# Nanobody variants against a Marseilleviridae sulfotransferase domain-containing protein

The target was a sulfotransferase domain-containing protein from unclassified Marseilleviridae.

Target sequence, possibly a single domain: MNSLNIYYCEMVAYIKGTNVFYVNFKCGYTTFENMRQADIIHHYNGYTRGKTIYLITRNPYKRLESFYREKMLKNLTSAFDQFCQQKLLKFFPRERLVNKQVSFKEFIQAVAQGYSDEHIALQSNITPSKPNHLLQLERGLSVLTPILGVNPDSFIGNTTADVQVPLEWTEDMRMSINLLYAADFINLQYAML

Starting nanobody, numbered sequentially rather than by an antibody scheme: QVQLVESGGGLVQAGDSLTLSCAASGRTSSLRVMGWFRQHPGKEREFVASIYLREGSTYYADSVKGRFTISRDDVKNMVYLQMNSLKPEDTAVYYCAAGHPSSGIDSKHGPPYWGQGTQVTVSS

This is the structural model for those sequences.
């Protein structure tokens, strides 16, 4: 398997009427899962011709931070989370992973050296056809209220995110990520810092 | 490990064209992306262009889109930056960069790899 690329994001698609919403992991998946509307079909894998396609995106730096906080710093409870740890054993000893002793800088170095996971795969080129709308999670999703019948921002399960200590980005870290994720920065209209 | 060597920089006049080359040698078979950055005096490096080696897709900073073209020669492990309609604000040291998975042998000196840089000076 070719793992040298940043993996294509594993998408979860939702459909309401003729509107299809592709949601990247770490790009609002939990928000859409918390919305349980009668005519929103989860995990749509059907034909997109004639549909209006929305792609929900996230700033590549913030997406990597979100992954790090969730998968590297929290106690993992799911089989999926434990699978992510197994991939990381190529880069870090088990003791360091179990004891939460991998720094953000070391994590980014691992990404630069080839660590990949569907949660941090490139967000670009993953819909079956070009999206009609690109929606950046950082700007909020309330624009979707007329389509969905509810405001998606009301379903964010956030209790402590605003109080989290900021993660440091050095120039070398930014340059590495700018190189590897250029497709996302450019196609999804995020600024490289 | 991978070594990158840039060439083709120099002094040109505004409106001129110039082609930069980057030769990659060493363990190049797992490189995923190559690209160009530039560094203006007193500033951090900034992204210029990249090419994804498997897909062949290319990406450009807004400041160079339409004027610069990145391309590659897979047989020779070369990446090129064709720079047309050069402006004085393009004056910078241009660096080739490459990223690939670590083999675990040289994690201290692993990707991303950088060249030594080549000076481009555009006079008005």
């Amino acid at each position: 398997m070719n793992s040298l690329n940043i993996y294509y994001c594993e998408m979860v698609a939702y459909i309401k009427g003729t509107n299809v919403f592709y949601v990247n992991f770490k790009c609002g998946y939990t928000t859409f899962e918390n919305m349980r509307q009668a005519d929103i079909i989860h995990h749509y894998n059907g034909y997109t011709r004639g549909k209006t396609i929305y792609l929900i995106t996230r700033n590549p730096y913030k997406r990597l931070e979100s992954f790090y906080r969730e998968k590297m710093l929290k106690n993992l409870t799911s089989a999926f989370d434990q699978f992510c740890q197994q991939k990381l054993l190529k880069f870090f000893p088990r003791e360091r992973l179990v004891n939460k002793q991998v720094s953000f800088k070391e994590f980014i170095q691992a990404v630069a050296q080839g660590y990949s996971d569907e949660h941090i795969a490139l967000q670009s080129n993953i819909t079956p056809s070009k999206p009609n709308h690109l929606l950046q999670l950082e700007r909020g999703l309330s624009v979707l209220t007329p389509i969905l019948g509810v405001n998606p921002d009301s379903f964010i399960g956030n209790t402590t995110a605003d109080v989290q200590v900021p993660l440091e980005w050095t120039e070398d870290m930014r340059m590495s990520i700018n190189l590897l994720y250029a497709a996302d920065f450019i196609n999804l209209q995020y600024a490289m810092l | 490990q991978v070594q990158l060597v840039e060439s083709g920089g120099g002094l040109v006049q505004a409106g001129d064209s110039l082609t930069l080359s980057c030769a990659a040698s060493g363990r190049t078979s797992s490189l995923r992306v190559m690209g160009w950055f530039r560094q203006h005096p007193g500033k951090e490096r900034e992204f210029v262009a990249s090419i994804y080696l498997r897909e062949g897709s290319t990406y450009y900073a807004d400041s160079v889109k339409g004027r610069f073209t990145i391309s590659r020669d897979d047989v020779k492990n070369m990446v090129y930056l064709q720079m047309n309609s050069l402006k004085p604000e393009d004056t910078a040291v241009y660096y080739c960069a490459a990223g690939h998975p670590s083999s675990g042998i040289d994690s201290k000196h692993g990707p991303p790899y950088w060249g030594q840089g080549t000076q481009v000076t555009v006079s008005s």

All structures and binding outcomes below were predicted from models of the complex, and none was measured.

## CDR2 and the early part of CDR3

Y52S/S102G was predicted to be a major setback relative to the starting design. In CDR2, Y52 had packed against target L122 and A183 and hydrogen-bonded to the backbone of L180, A182 and A183, whereas S102 in CDR3 had only grazed target Q113 and G114. The candidate could not be placed reliably. Serine lacks the bulk and reach of tyrosine, making Y52S the likelier cause, although the swaps were not separated.

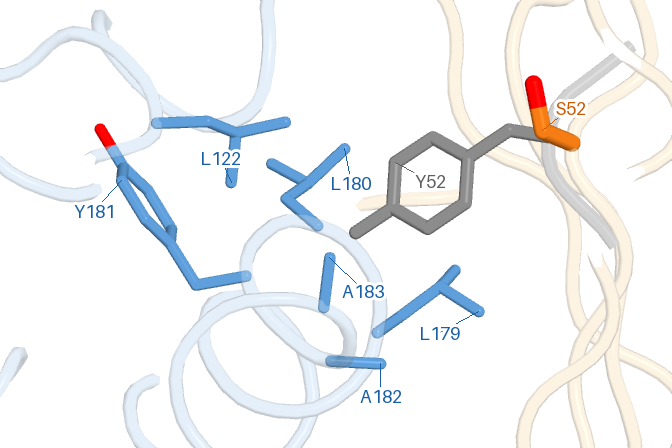
Y52S near target L122 and L179 to A183, with the old side chain gray, the new one orange and target residues blue. These views use one predicted model apiece and draw its polar contacts as dashes; some don't hold up in repeat predictions, and the text doesn't count them.

When E55D/H100F was introduced, the modelled complex was weaker than the starting one, with no dependable pose. E55 in CDR2 had made no lasting target contact, and H100 in CDR3 had only brushed target A112, Q113 and G114. Such sparse contacts did not explain the decline.

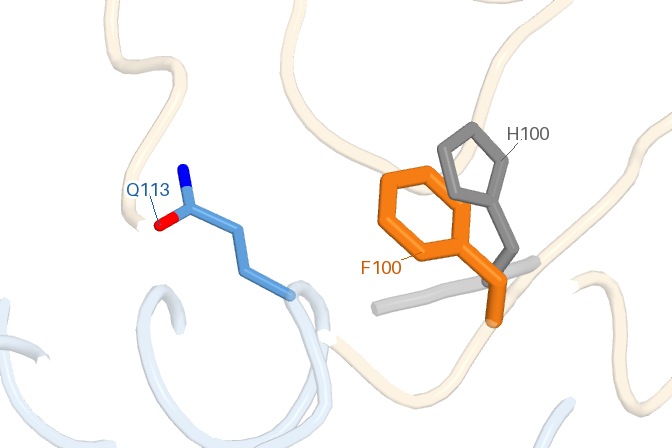
H100F beside target Q113.

For the P101F variant, predicted affinity improved, and it became the current lead. Both proline and phenylalanine at this CDR3 position barely reached target G114, and a backbone hydrogen bond from binder S107 to target Q113 disappeared. The contacts therefore did not account for the gain. Removing proline's backbone constraint may have let the loop settle differently.

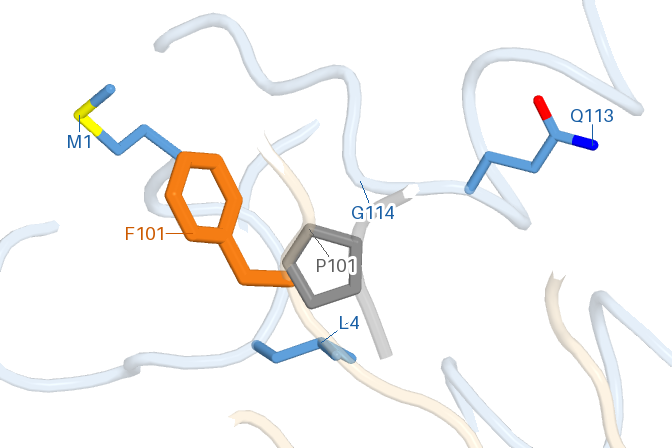
P101F with target M1, L4, Q113 and G114.

## CDR1 and the surface around target L179 and L180

R32L/Y59L was likely a setback for predicted binding. R32 in CDR1 had no stable contact at this stage, and leucine merely skimmed target L4. In CDR2, L59 kept the tyrosine's packing on target A183 and I186 and added A182. However, binder Y52 lost its packing on target L122 and its hydrogen bond to the A182 backbone, suggesting that the pair disturbed this nearby anchor.

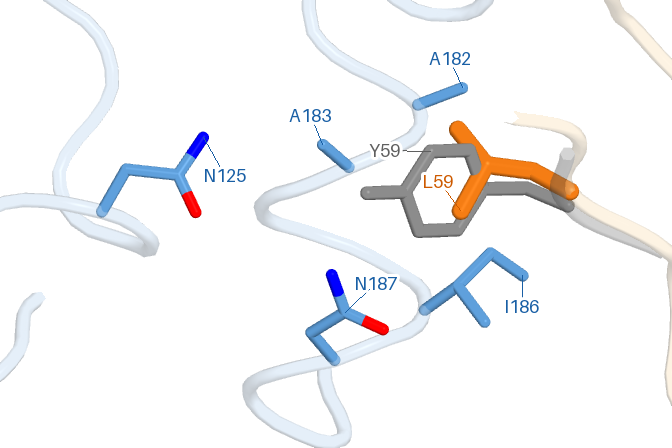
Y59L with target N125, A182, A183, I186 and N187.

When R32N/P111D was introduced, the predicted complex was weaker than that of the current lead. Asparagine at position 32, like arginine, found no consistent partner. P111 in CDR3 had rested on target Q113, whereas aspartate gave up that contact and brought a negative charge close to target D172. Framework R45 also stopped packing on target M175. Charge repulsion was a plausible contributor, though its effect was not isolated.

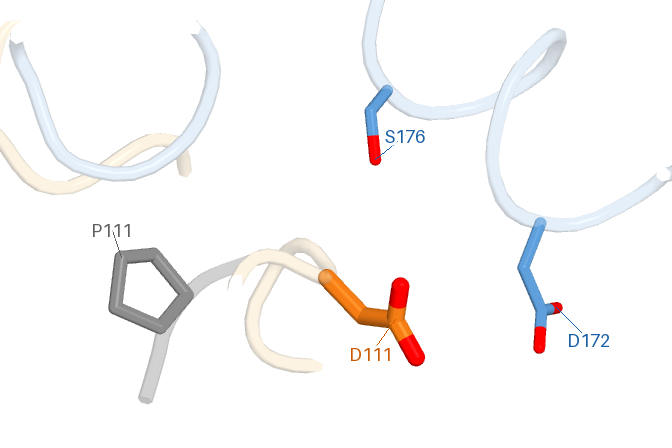
P111D near target D172 and S176, with the old binder laid onto the new pose.

For the V33A/G99A variant, computed affinity improved, and this candidate became the current lead, retaining P101F. A33 in CDR1 packed on target L179 as valine had. In CDR3, G99 had only skirted target L179 and L180, but the methyl group of A99 packed on L180. Binder R32 now also packed on target L180 and hydrogen-bonded to the V111 backbone, while binder S102 formed a backbone-to-backbone hydrogen bond with target Q113.

In exchange, framework R45 lost salt bridges to target E171 and D172 and its packing on M175. Trimming one side chain and adding a methyl group at the other may have seated the loops more snugly around the target's leucines, but neither swap could be credited alone.

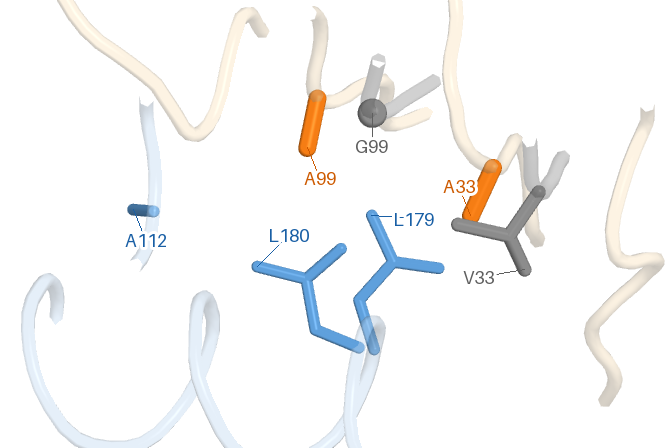
V33A/G99A with target A112, L179 and L180.

A97F/S102L was expected to be a severe setback for binding and gave no reliable pose. At the base of CDR3, A97 had lightly touched target L179, while S102 had packed on target Q113 and bonded to its backbone. Leucine can make the same backbone bond in principle, so crowding by one or both larger side chains seemed the more likely explanation.

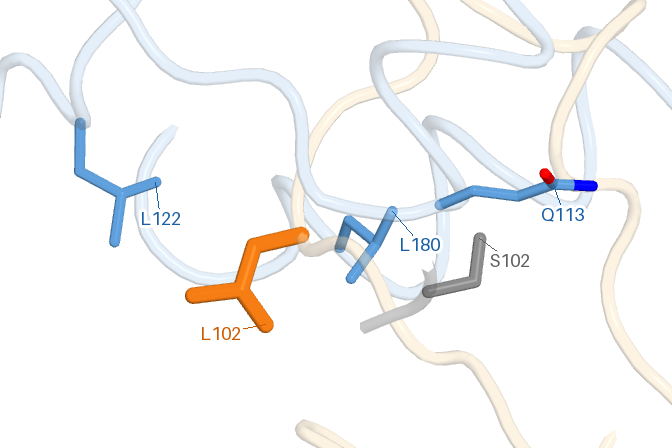
S102L near target Q113, L122 and L180, with the variant laid onto the earlier design's pose.

When R32K/P112R was introduced, the modelled complex was much weaker and its arrangement uncertain. R32 had hydrogen-bonded to the backbone of target V111 and A112 and packed on L180. P112 in CDR3 had lain against target D172 and S176. Lysine keeps the charge but lacks the branched guanidinium group that can bridge neighbouring carbonyls, and arginine at 112 replaced a compact, rigid residue with a long, flexible one. Either could have been responsible.

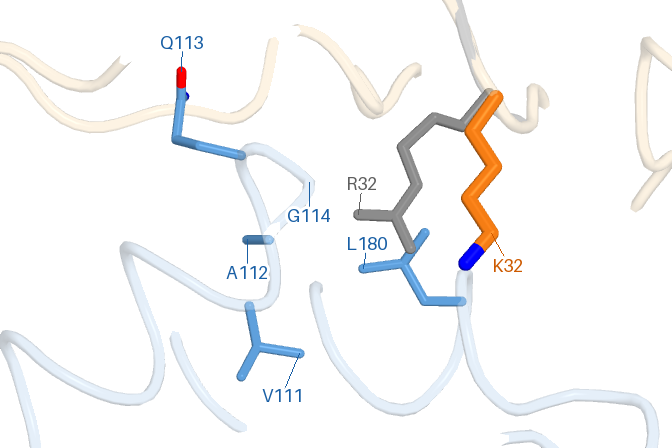
R32K with target V111 to G114 and L180.

For the A33E/S50Y variant, predicted affinity declined sharply, and no trustworthy pose emerged. A33 had packed on target L179, and S50 in CDR2 had just reached target L179 and A182. Placing a carboxylate and a large ring against this nonpolar helix surface probably demanded more room, and more solvation for the charge, than the site offered.

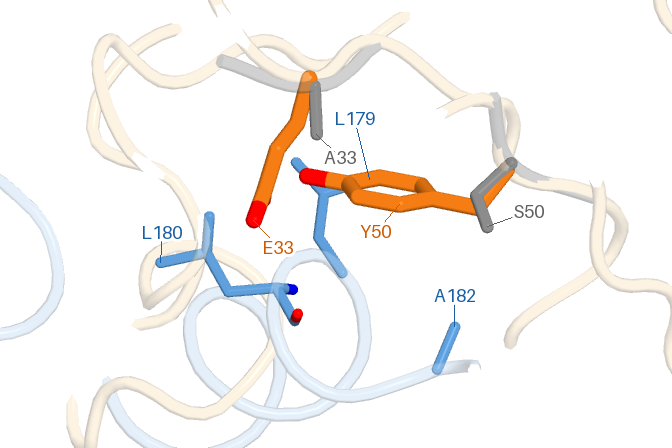
A33E/S50Y near target L179, L180 and A182, with the variant laid onto the earlier design's pose.

## CDR3 along target Q113

F101Y/S103Y was likely a setback in modelled affinity. F101 had grazed target Q113 and G114, whereas Y101 packed on target M1 and N2. S103 had hardly touched target K90, whereas Y103 packed on K90 and F91 and formed a backbone-to-backbone hydrogen bond with Q113. Meanwhile, binder R32 lost its bond to the target V111 backbone, and binder P111 lost its backbone bond to target S176. The new peripheral contacts apparently did not repay the disturbance to existing ones.

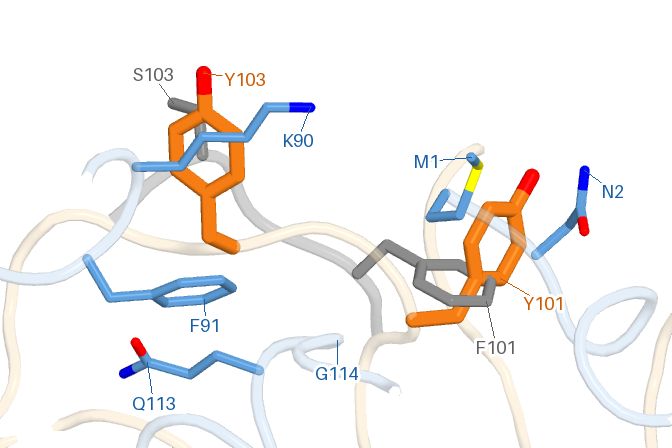
F101Y/S103Y with target M1, N2, K90, F91, Q113 and G114.

When P111L was introduced, the complex was predicted to be weaker. Proline had packed on target A112 and Q113 and made a backbone hydrogen bond to S176. Leucine spread across target I108, Q109, A112, D172 and S176, but lost both that bond and the Q113 contact. Together with the earlier aspartate candidate, this suggested that proline's shape and rigidity mattered more than broader packing.

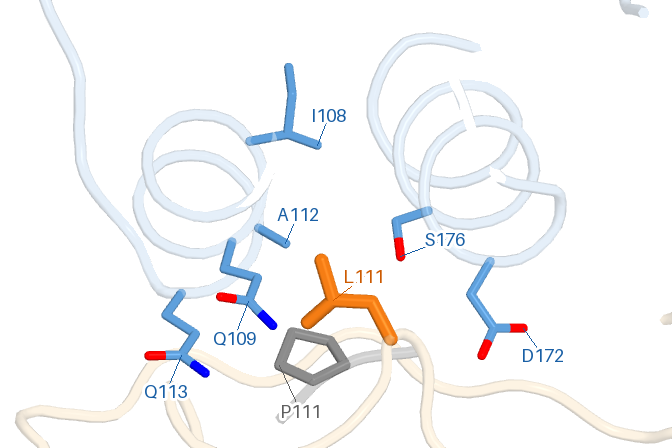
P111L with target I108, Q109, A112, Q113, D172 and S176.

For the D106A variant, computed affinity declined. The backbone hydrogen bond from this CDR3 position to target Q113 survived, and binder S107 gained one to the same residue, but binder R32 lost its bond to the target V111 backbone. The aspartate may have helped organize the binder's loops, since local contacts alone did not explain the result.

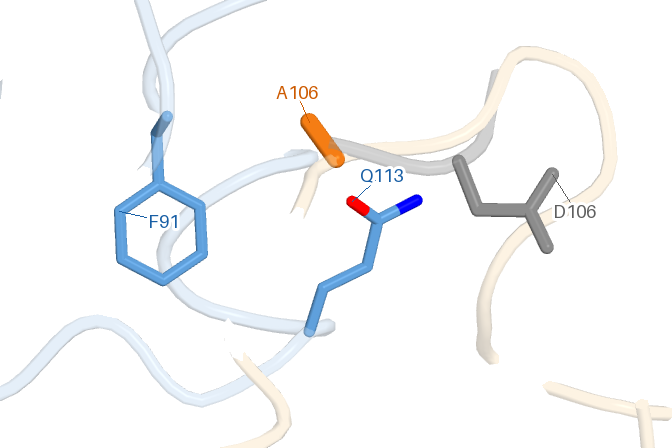
D106A near target F91 and Q113, with the old binder laid onto the new pose.

## The binder face opposite target L179 to I186

S50D was expected to be a large setback for binding. Serine had sat at the edge of contact with target L179 and A182, and the aspartate candidate could not be positioned with confidence. This single swap suggested that a negative charge was poorly tolerated beside these nonpolar residues, probably because it would lose water without gaining a partner.

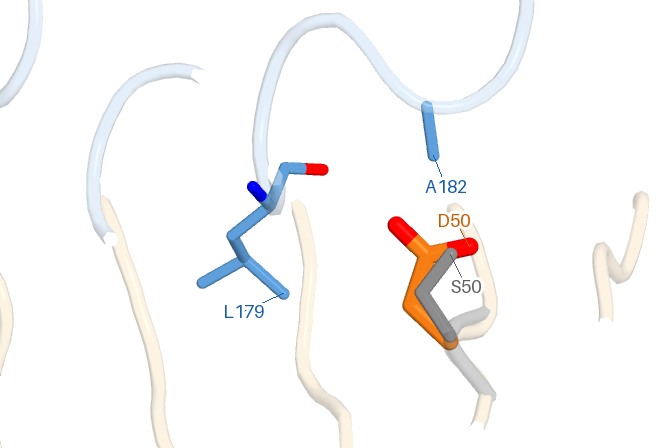
S50D beside target L179 and A182.

When A33Y was introduced, the predicted complex was far weaker, again without a reliable pose. Alanine had fitted against target L179, as had valine before it. With tyrosine unfavorable alone and glutamate unfavorable in a pair, position 33 appeared to have room only for a small side chain.

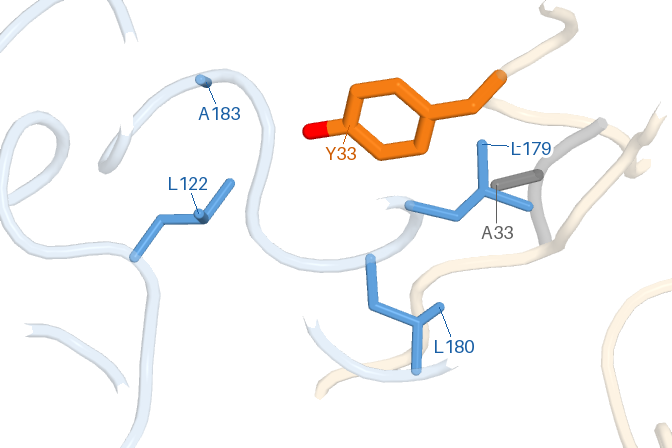
A33Y with target L122, L179, L180 and A183.

For the S50D/F101I variant, modelled affinity fell steeply. This time a pose was obtained, with D50 pressed against target L179, which serine had only brushed. I101 grazed target Q113 and G114 much as phenylalanine had. Hydrogen bonds from binder R32, S102 and P111 to target V111, Q113 and S176, respectively, were lost. Because S50D alone had been very unfavorable, it could account for the decline, leaving the effect of isoleucine unknown.

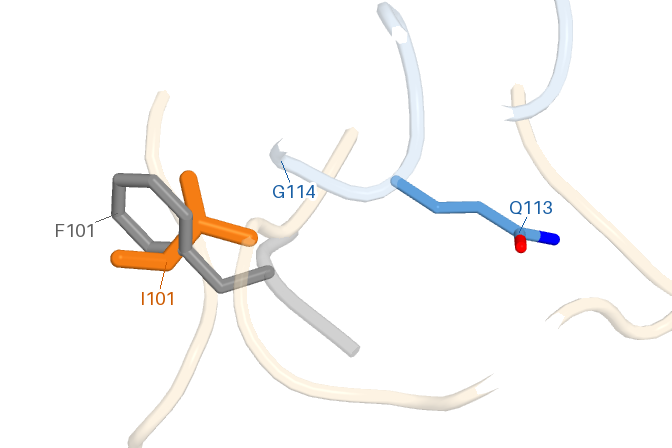
F101I beside target Q113 and G114.

Y52L/Y59D was predicted to be a major setback and yielded no dependable pose. Y52 had packed on target L122 and A183 and bonded to the backbone of L180, A182 and A183, while Y59 had covered target A182, A183 and I186. A leucine side chain cannot hydrogen-bond, and aspartate is a poor match for a nonpolar patch, so both swaps may have contributed.

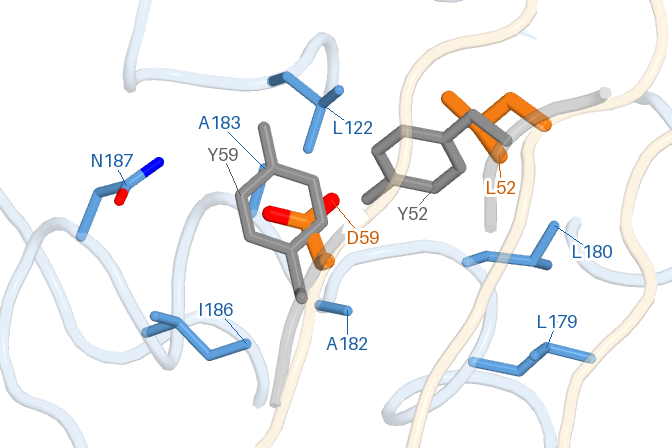
Y52L/Y59D with target L122, L179, L180, A182, A183, I186 and N187.

## What the target wants from a binder

The best design overall carried V33A/G99A/P101F. Its interface was modelled with confidence, and it was predicted to bind far better than the starting nanobody.

Final sequence: QVQLVESGGGLVQAGDSLTLSCAASGRTSSLRAMGWFRQHPGKEREFVASIYLREGSTYYADSVKGRFTISRDDVKNMVYLQMNSLKPEDTAVYYCAAAHFSSGIDSKHGPPYWGQGTQVTVSS

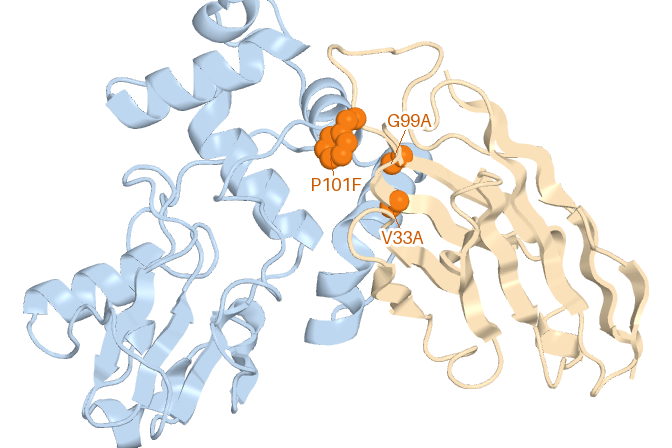
The whole final complex, with the target pale blue, the binder pale orange and side chains that differ from the start as orange spheres.

The predictions favored close, largely nonpolar packing along the target's helical surface from M175 to I186. Small binder side chains suited the area around target L179 and L180, with alanine at 33 and 99 and the original A97 and S50. Beside them, the models favored keeping binder Y52 for its ring and its hydrogen bonds to the target backbone, and Y59 over the nonpolar patch, although both were changed only in paired swaps. Framework F37, F47 and W114 supplied further packing, and framework E44 formed a salt bridge with target R174. None of these framework residues was varied.

Around target V111 to Q113, the predictions favored hydrogen bonds involving the backbone, made by binder R32, S102 and D106. They also favored compact prolines at binder 111 and 112 near target S176, and phenylalanine over proline at 101. Binder I105, also untested, packed on target F91, F92, Q109 and A110.

The models argued against bulk at binder 33, a negative charge at 50 and probably one at 111, facing target D172. Large side chains at 50, 97 or 102 were also suspect, though tested only in pairs. Extra contacts brought no predicted benefit when they came at the cost of the hydrogen bonds holding CDR1 and CDR3 to the target.